# An antibody Fv interface with ribonuclease H

The target is ribonuclease H: MNDSPKKVLIYTDGACSGNPGSGGYGTVLIYNNHRKELSGGFRLTTNNRMEMMAAIVGLETLTIKCAVTLYTDSRYLVDAITKGWAKKWKANGWKRNAKENAKNPDLWEKLLDLCSQHEVDFVWVKGHAGHQENEYCDRLAVRASQQTNLPSDEVYENKGIET

The starting Fv, numbered sequentially along each chain, is: VH: QVQLVQSGAEVKKPGASVKVSCKASGYTFTKHYMHWVRQAPGQGLEWMGYINIKLSDTNYHQNFKDRVTMTRDTSISTAYMELSRLRSDDTAVYYCARAMFPNTYRDPLDPWGQGTTVTVSS VL: DIVMSQSPSSLSASVGDRVTITCKSSQSVLYDDVLENDLAWYQQKPGKSPKLLIYWDDELNSGVPDRFSGSGSGTDFTLTISSLQPEDFATYYCQQDLDGVTFGQGTKLEIK

A model of the two together, with the target as the first chain:
Amino acid sequence: MNDSPKKVLIYTDGACSGNPGSGGYGTVLIYNNHRKELSGGFRLTTNNRMEMMAAIVGLETLTIKCAVTLYTDSRYLVDAITKGWAKKWKANGWKRNAKENAKNPDLWEKLLDLCSQHEVDFVWVKGHAGHQENEYCDRLAVRASQQTNLPSDEVYENKGIET
Amino acid sequence: QVQLVQSGAEVKKPGASVKVSCKASGYTFTKHYMHWVRQAPGQGLEWMGYINIKLSDTNYHQNFKDRVTMTRDTSISTAYMELSRLRSDDTAVYYCARAMFPNTYRDPLDPWGQGTTVTVSS
Amino acid sequence: DIVMSQSPSSLSASVGDRVTITCKSSQSVLYDDVLENDLAWYQQKPGKSPKLLIYWDDELNSGVPDRFSGSGSGTDFTLTISSLQPEDFATYYCQQDLDGVTFGQGTKLEIK
Repeated sequence: MNDSPKKVLIYTDGACSGNPGSGGYGTVLIYNNHRKELSGGFRLTTNNRMEMMAAIVGLETLTIKCAVTLYTDSRYLVDAITKGWAKKWKANGWKRNAKENAKNPDLWEKLLDLCSQHEVDFVWVKGHAGHQENEYCDRLAVRASQQTNLPSDEVYENKGIET
Repeated sequence: QVQLVQSGAEVKKPGASVKVSCKASGYTFTKHYMHWVRQAPGQGLEWMGYINIKLSDTNYHQNFKDRVTMTRDTSISTAYMELSRLRSDDTAVYYCARAMFPNTYRDPLDPWGQGTTVTVSS
Repeated sequence: DIVMSQSPSSLSASVGDRVTITCKSSQSVLYDDVLENDLAWYQQKPGKSPKLLIYWDDELNSGVPDRFSGSGSGTDFTLTISSLQPEDFATYYCQQDLDGVTFGQGTKLEIK
């Protein structure tokens, strides 16, 4: 067996009309001679949720432990991972502080689990600065958000429902 | 032990350029942003901008945008700041300072270099 | 730019005193997505580079004595030294990094 994990580049972007509003994610994976593109949309969601979904769907395609460099323009995603905030929220039962819950615990739980299965380096890129694959992911995300009959982001929509 | 070691003091005439170096050690150089901050004599701290060491993306404060260039050489773990068209009010101590956390620019700054005194006089 | 205004500009105190320095931002420095204030405090002695004391408003940096503490909300922040030591006479700067980077003008702490 090879001693080193396979190296994978993942490019991501999320888009949301209105925030909240209809949204989409775009993801491009590159490894060896292979390129894979992923996208999807939701009728009512947030920009941060679509940025997280772009990362999650990319990482979910990996079937063995990989060394991943993941490029995103999401400050929320990179900061929460690298500053230890997402792990702190999980350890505290998904609380940001004594009064307020952390946002997006469903997606953070998935993302942290995927990060435990792989060696993931989250790298922030400045938007509109000539990072071609991230700009392509933006177009995938926008196109996905504009499709008809978009599915529900059920966890997001249900937490706002009164009984 | 994380260290930032800067080049020595410089004396320049108005209209010249200065290029200050900042050699990093004790951490993965490409994983942290580098900021540049200056301090005129008897004055406070003035942020000049940052560079993403991995990607070379830069962001300059508006006051320096036309005159500053930030670069790096990853093979020798060294960041550079060049300020052109120097004026007497560019006389200051110039610091490099590392973004504390990897892969983010929106950080506290730790550590700082020792500073490089640049004097601009005729 | 977010303006950071420190008060006082200078302060005289004796060893053992409790000292409070304030910093006010022209707009909130709260990183709302994560509920953390993007505010730091630095100490600078003459001829030396700044030293990070506190970040995220109230997080004490490694190796900094626990007589230093930070507190605040949104726009109003304080640095407290609970029992002043001889080595604490310095200039102190607050800094925000929510939108660019700006520093307060500094507060010089002098021996009385």

All structures and binding outcomes here are predictions drawn from modelled complexes, not measurements.

## CDR-H3 and CDR-L1

The first mutant, H:T104W in CDR-H3, is predicted to be strongly deleterious (H: and L: mark the antibody's heavy and light chains; unprefixed residues are the target's). H:Thr104 lies against the helical residues Val78 and Asp79, whereas with tryptophan the complex cannot be modelled reliably. The indole is probably too large for this space, and threonine stays.

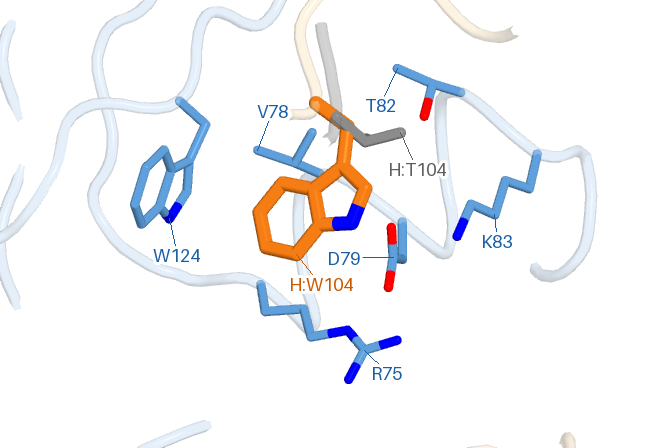
H:T104W near Val78, Asp79, Thr82 and Lys83, with the old side chain in gray, the new one in orange and target residues in blue. Each close-up shows one of several predicted models, with close polar atoms joined by dashes; the discussion ignores those that don't recur across predictions.

With L:L35G in CDR-L1, the modelled interface improves greatly. Leucine rests against Arg96 and Glu100, while glycine only grazes Arg96, and a salt bridge appears elsewhere between H:Lys31 and Asp121. The reduced local contact does not itself explain the gain, but glycine may relieve crowding or allow a more favorable loop conformation. This mutant becomes the best design so far.

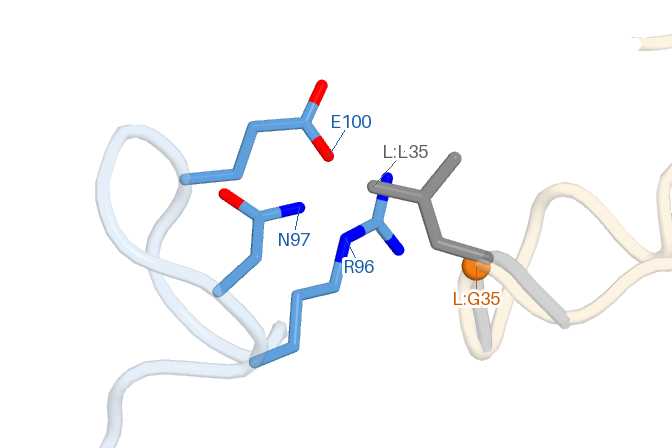
L:L35G beside Arg96, Asn97 and Glu100.

The CDR-H3 replacement H:Y105D is predicted to be beneficial. Tyrosine hydrogen-bonds to Arg75 and lies against both it and Trp124. Aspartate keeps the Trp124 contact and forms a salt bridge with Arg75, a pairing that may also offset repulsion between that arginine and the nearby H:Arg106. In addition, H:Tyr33 meets Trp124, H:Lys54 pairs with Asp121, and the H:Thr58 backbone hydrogen-bonds to Lys126. The replacement is carried forward.

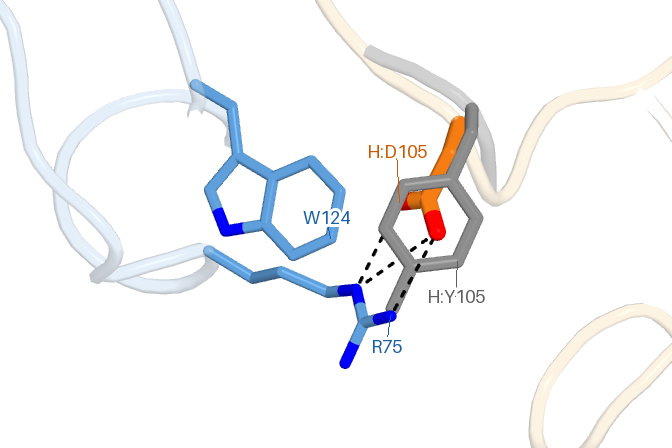
H:Y105D with Arg75 and Trp124.

In the CDR-L1 mutant L:V34G, the modelled interface deteriorates sharply. Valine nestles among three helical aromatics, Tyr76, Trp85 and Trp89, and without its side chain no dependable binding arrangement emerges. This suggests that L:Val34 is a hydrophobic anchor, and it is retained.

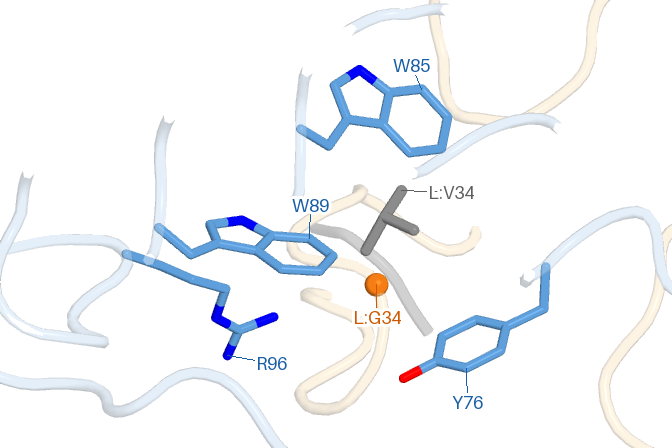
L:V34G among Tyr76, Trp85 and Trp89.

## Aromatic side chains facing Trp124, Asp79 and Lys83

H:Y33W, in CDR-H1, is predicted to be deleterious and is not kept. Either ring contacts the strand residue Trp124. With tryptophan, H:Asn103 gains a backbone-to-backbone hydrogen bond with Trp124, but the H:Lys54 salt bridge, the H:Thr58 hydrogen bond and the contact of H:Thr104 with Val78 disappear. The larger ring may displace the neighboring loops.

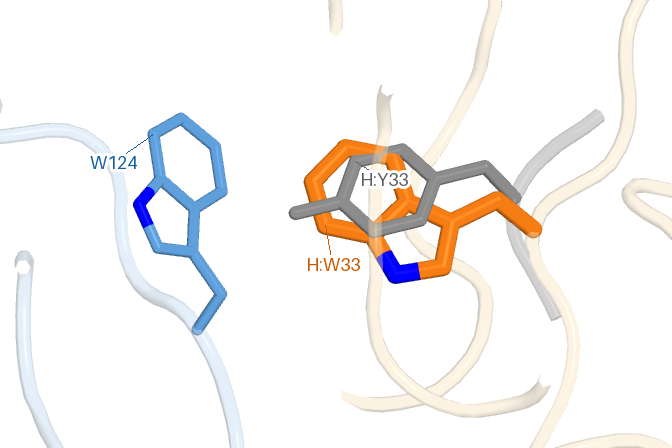
H:Y33W next to Trp124.

The modelled interface deteriorates with L:Y31H in CDR-L1. Tyrosine hydrogen-bonds to Asp79 and lies against both Asp79 and Trp85. Histidine still touches Asp79 but makes neither the hydrogen bond nor the Trp85 contact, and H:Asn103 separates from Phe122. The shorter side chain seems unable to span both partners, so tyrosine remains.

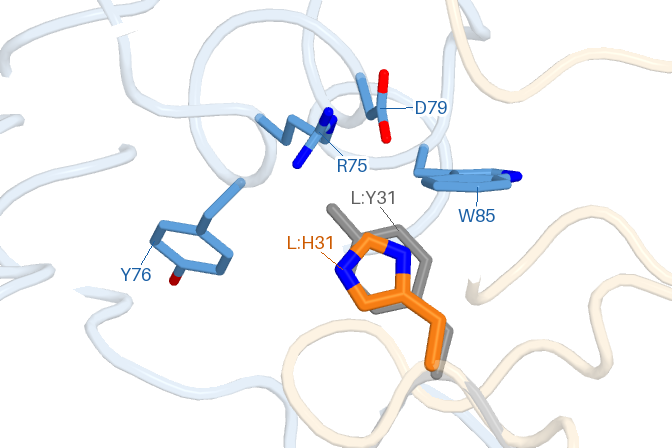
L:Y31H with Arg75, Tyr76, Asp79 and Trp85.

A strongly deleterious effect is predicted for H:F101G in CDR-H3. Phenylalanine leans on Lys83, whereas glycine has no lasting contact with the target. H:Thr104 exchanges its packing against Val78 and Asp79 for a hydrogen bond to Asp79, and the H:Thr58 bond to Lys126 is lost. The ring, which is retained, plausibly covers the lysine's aliphatic stem and helps hold the loop in shape.

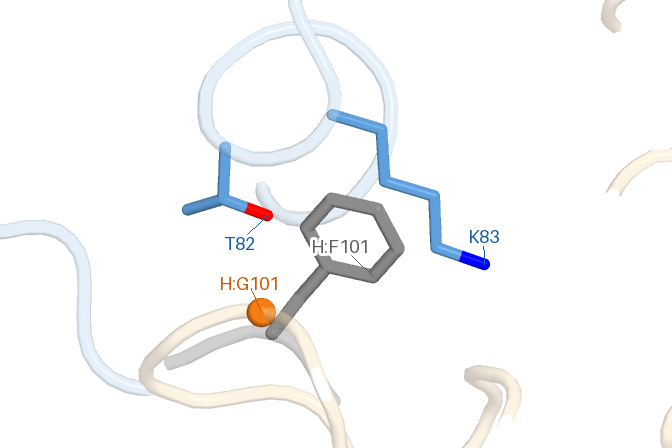
H:F101G near Thr82 and Lys83.

## The target loops around His131 and Arg96

The CDR-H2 replacement H:D57E is predicted to be neutral. Both carboxylates hydrogen-bond to His131, so the extra methylene appears tolerable. H:Leu55 loses touch with Val125 and His131, and H:Thr58 with Lys126, at no evident net cost. The best design so far keeps aspartate.

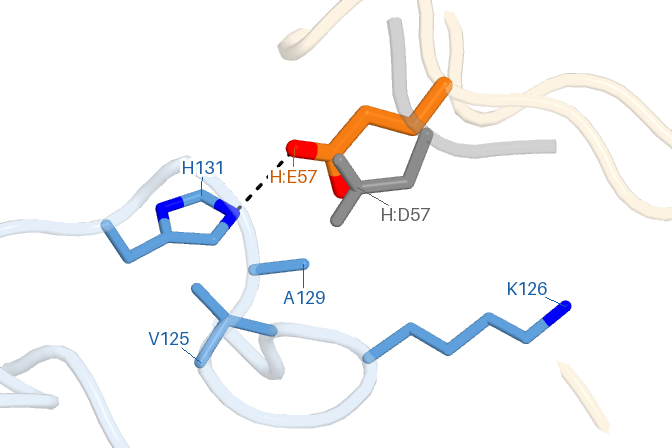
H:D57E with Val125, Lys126, Ala129 and His131.

When L:G35Y is introduced into CDR-L1, the modelled interface deteriorates. Where glycine merely brushes Arg96, tyrosine presses against Arg96 and Glu100, as the original leucine does. Meanwhile H:Asn103 loses its packing with Phe122, and H:Thr104 with Val78. Both bulky residues fare worse than glycine, suggesting that room or backbone freedom matters more here than added contact. Glycine stays.

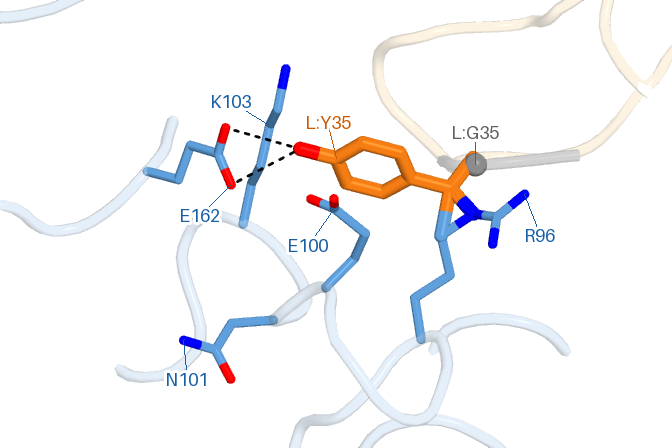
L:G35Y near Arg96, Glu100 and Lys103.

## The Asp121–Trp124 strand and Lys83

The modelled interface improves with H:Y33F in CDR-H1. Phenylalanine contacts Trp124 as tyrosine does, and the H:Lys54 salt bridge to Asp121 is lost, so the contacts offer no clear explanation. One reading that fits all three aromatics is that the site prefers a compact, nonpolar ring, with no hydroxyl to desolvate and less bulk than an indole. This mutant is now the best design so far.

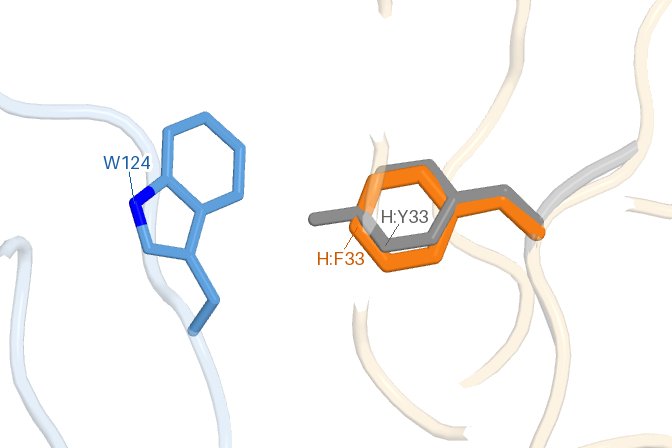
H:Y33F next to Trp124.

H:N103K, in CDR-H3, is predicted to be deleterious. Asparagine hydrogen-bonds to Asp121 and the Phe122 backbone while lying along Phe122 and Val123. Lysine instead touches Thr82 and forms a salt bridge with Asp121, which H:Lys31 relinquishes. Links from L:Tyr31 to the Arg75 backbone and from L:Asp33 to the target's Lys103 also vanish, although H:Asp57 gains a bond to the Lys126 backbone and L:Asp32 a salt bridge to Arg96. A short amide probably matches the strand edge better than a long cation, and asparagine is kept.

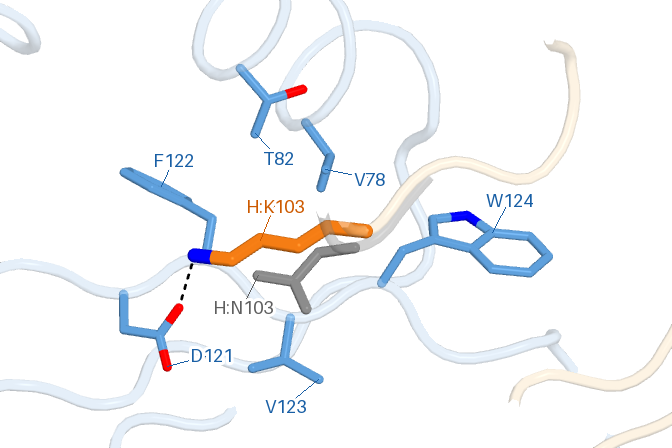
H:N103K with Thr82, Asp121, Phe122 and Val123.

The charge reversal H:D107K, in the same loop, makes the modelled interface deteriorate severely. Aspartate forms a salt bridge with Lys83, whereas lysine offers it only a backbone hydrogen bond. H:Thr104 stops packing against Asp79 and Lys83, and H:Asp57 against Lys126. New hydrogen bonds from H:Asn103 to Trp124 and H:Thr104 to Asp79 do not compensate. The likeliest cause is the exchange of an attractive charge pair for a repulsive one, and aspartate remains.

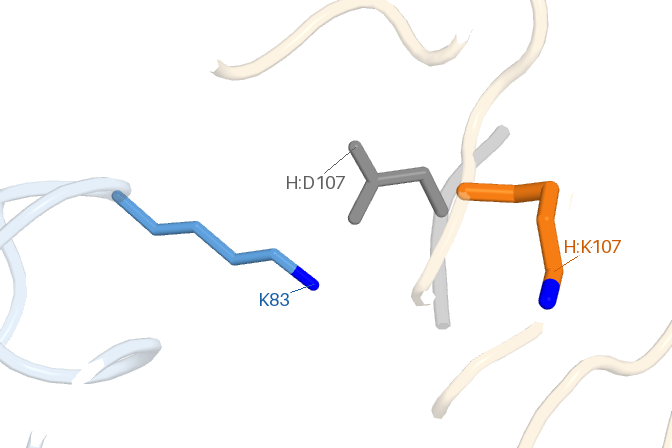
H:D107K beside Lys83.

## CDR-H2 and the aromatic cluster at CDR-L1

A neutral outcome is predicted for H:N52S in CDR-H2. Asparagine makes only glancing contact with Trp124, and serine makes none that persists. Elsewhere, H:Asp57 gains a hydrogen bond to the Lys126 backbone, while H:Asp107 approaches the like-charged Asp79. The position appears to contribute little directly, and the replacement is not adopted.

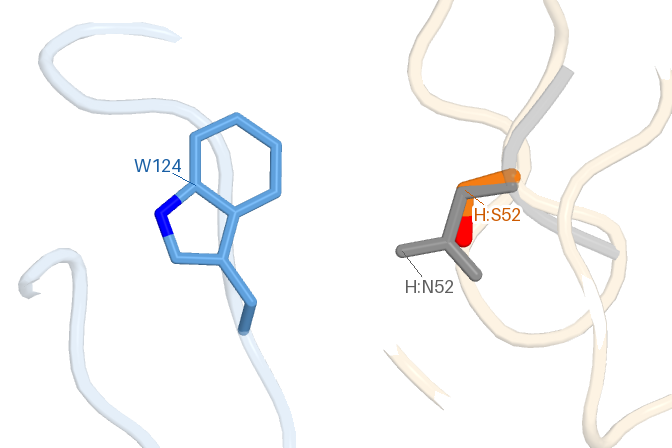
H:N52S near Trp124.

L:V34I, in CDR-L1, leaves the modelled interface about as favorable as before. Isoleucine preserves valine's contacts with Tyr76, Trp85 and Trp89 and also reaches Ala80. Taken with the glycine mutant, this implies that the cluster needs a hydrophobic partner but gains little from one more carbon. Valine is retained.

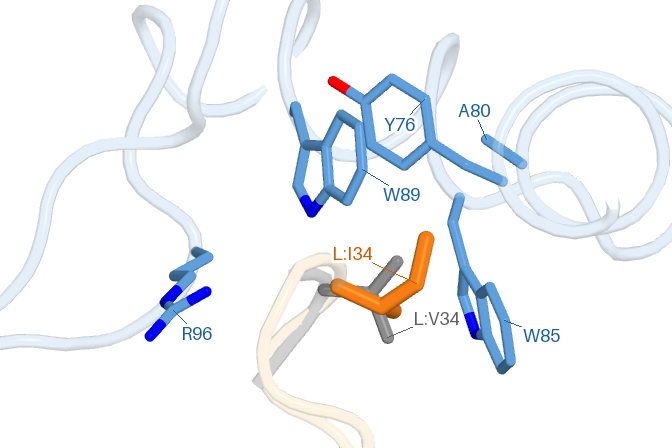
L:V34I among Tyr76, Ala80, Trp85 and Trp89.

H:D57E, now made in the design carrying H:Phe33, is predicted to be neutral. Aspartate lies against Lys126 and His131 and hydrogen-bonds to the latter. Glutamate preserves only the hydrogen bond, and H:Leu55 loses contact with His131. That bond may matter more than the surrounding packing, and aspartate stays.

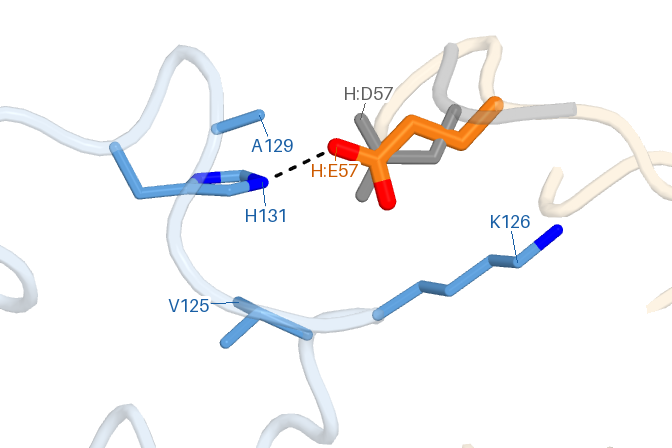
H:D57E near Val125, Lys126 and His131.

## The interface as a whole

The best design overall combines L:L35G, H:Y105D and H:Y33F. Its interface is modelled with confidence and is predicted to be greatly improved over the start.

Its sequence is: VH: QVQLVQSGAEVKKPGASVKVSCKASGYTFTKHFMHWVRQAPGQGLEWMGYINIKLSDTNYHQNFKDRVTMTRDTSISTAYMELSRLRSDDTAVYYCARAMFPNTDRDPLDPWGQGTTVTVSS VL: DIVMSQSPSSLSASVGDRVTITCKSSQSVLYDDVGENDLAWYQQKPGKSPKLLIYWDDELNSGVPDRFSGSGSGTDFTLTISSLQPEDFATYYCQQDLDGVTFGQGTKLEIK

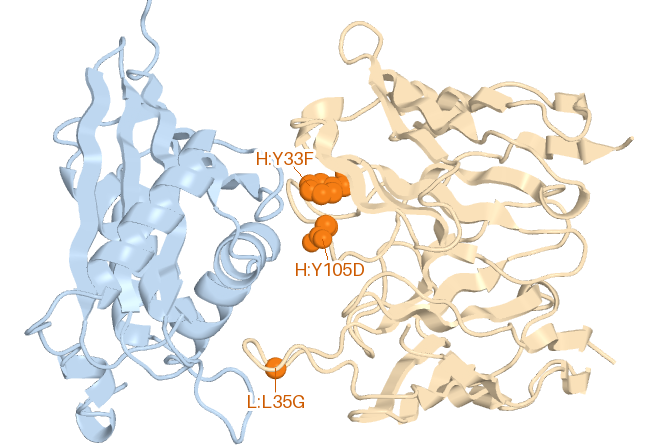
The whole final complex, with ribonuclease H in pale blue, the Fv in pale orange and side chains that differ from the start as orange spheres.

Against the target's helices, the predictions favor acidic residues at H:105 and H:107, facing Arg75 and Lys83, with H:Phe101 also resting on Lys83. They favor valine or isoleucine at L:34 among Tyr76, Trp85 and Trp89, and tyrosine at L:31 to span Asp79 and Trp85. Along the strand, they prefer asparagine at H:103 for hydrogen bonding and phenylalanine at H:33 against Trp124. Glycine is preferred at L:35, while either acid serves at H:57 and either asparagine or serine at H:52.

The predictions disfavor tryptophan at H:104 or H:33, bulky side chains at L:35, lysine at H:103 or H:107, histidine at L:31, and removal of the hydrophobic side chains at L:34 or H:101.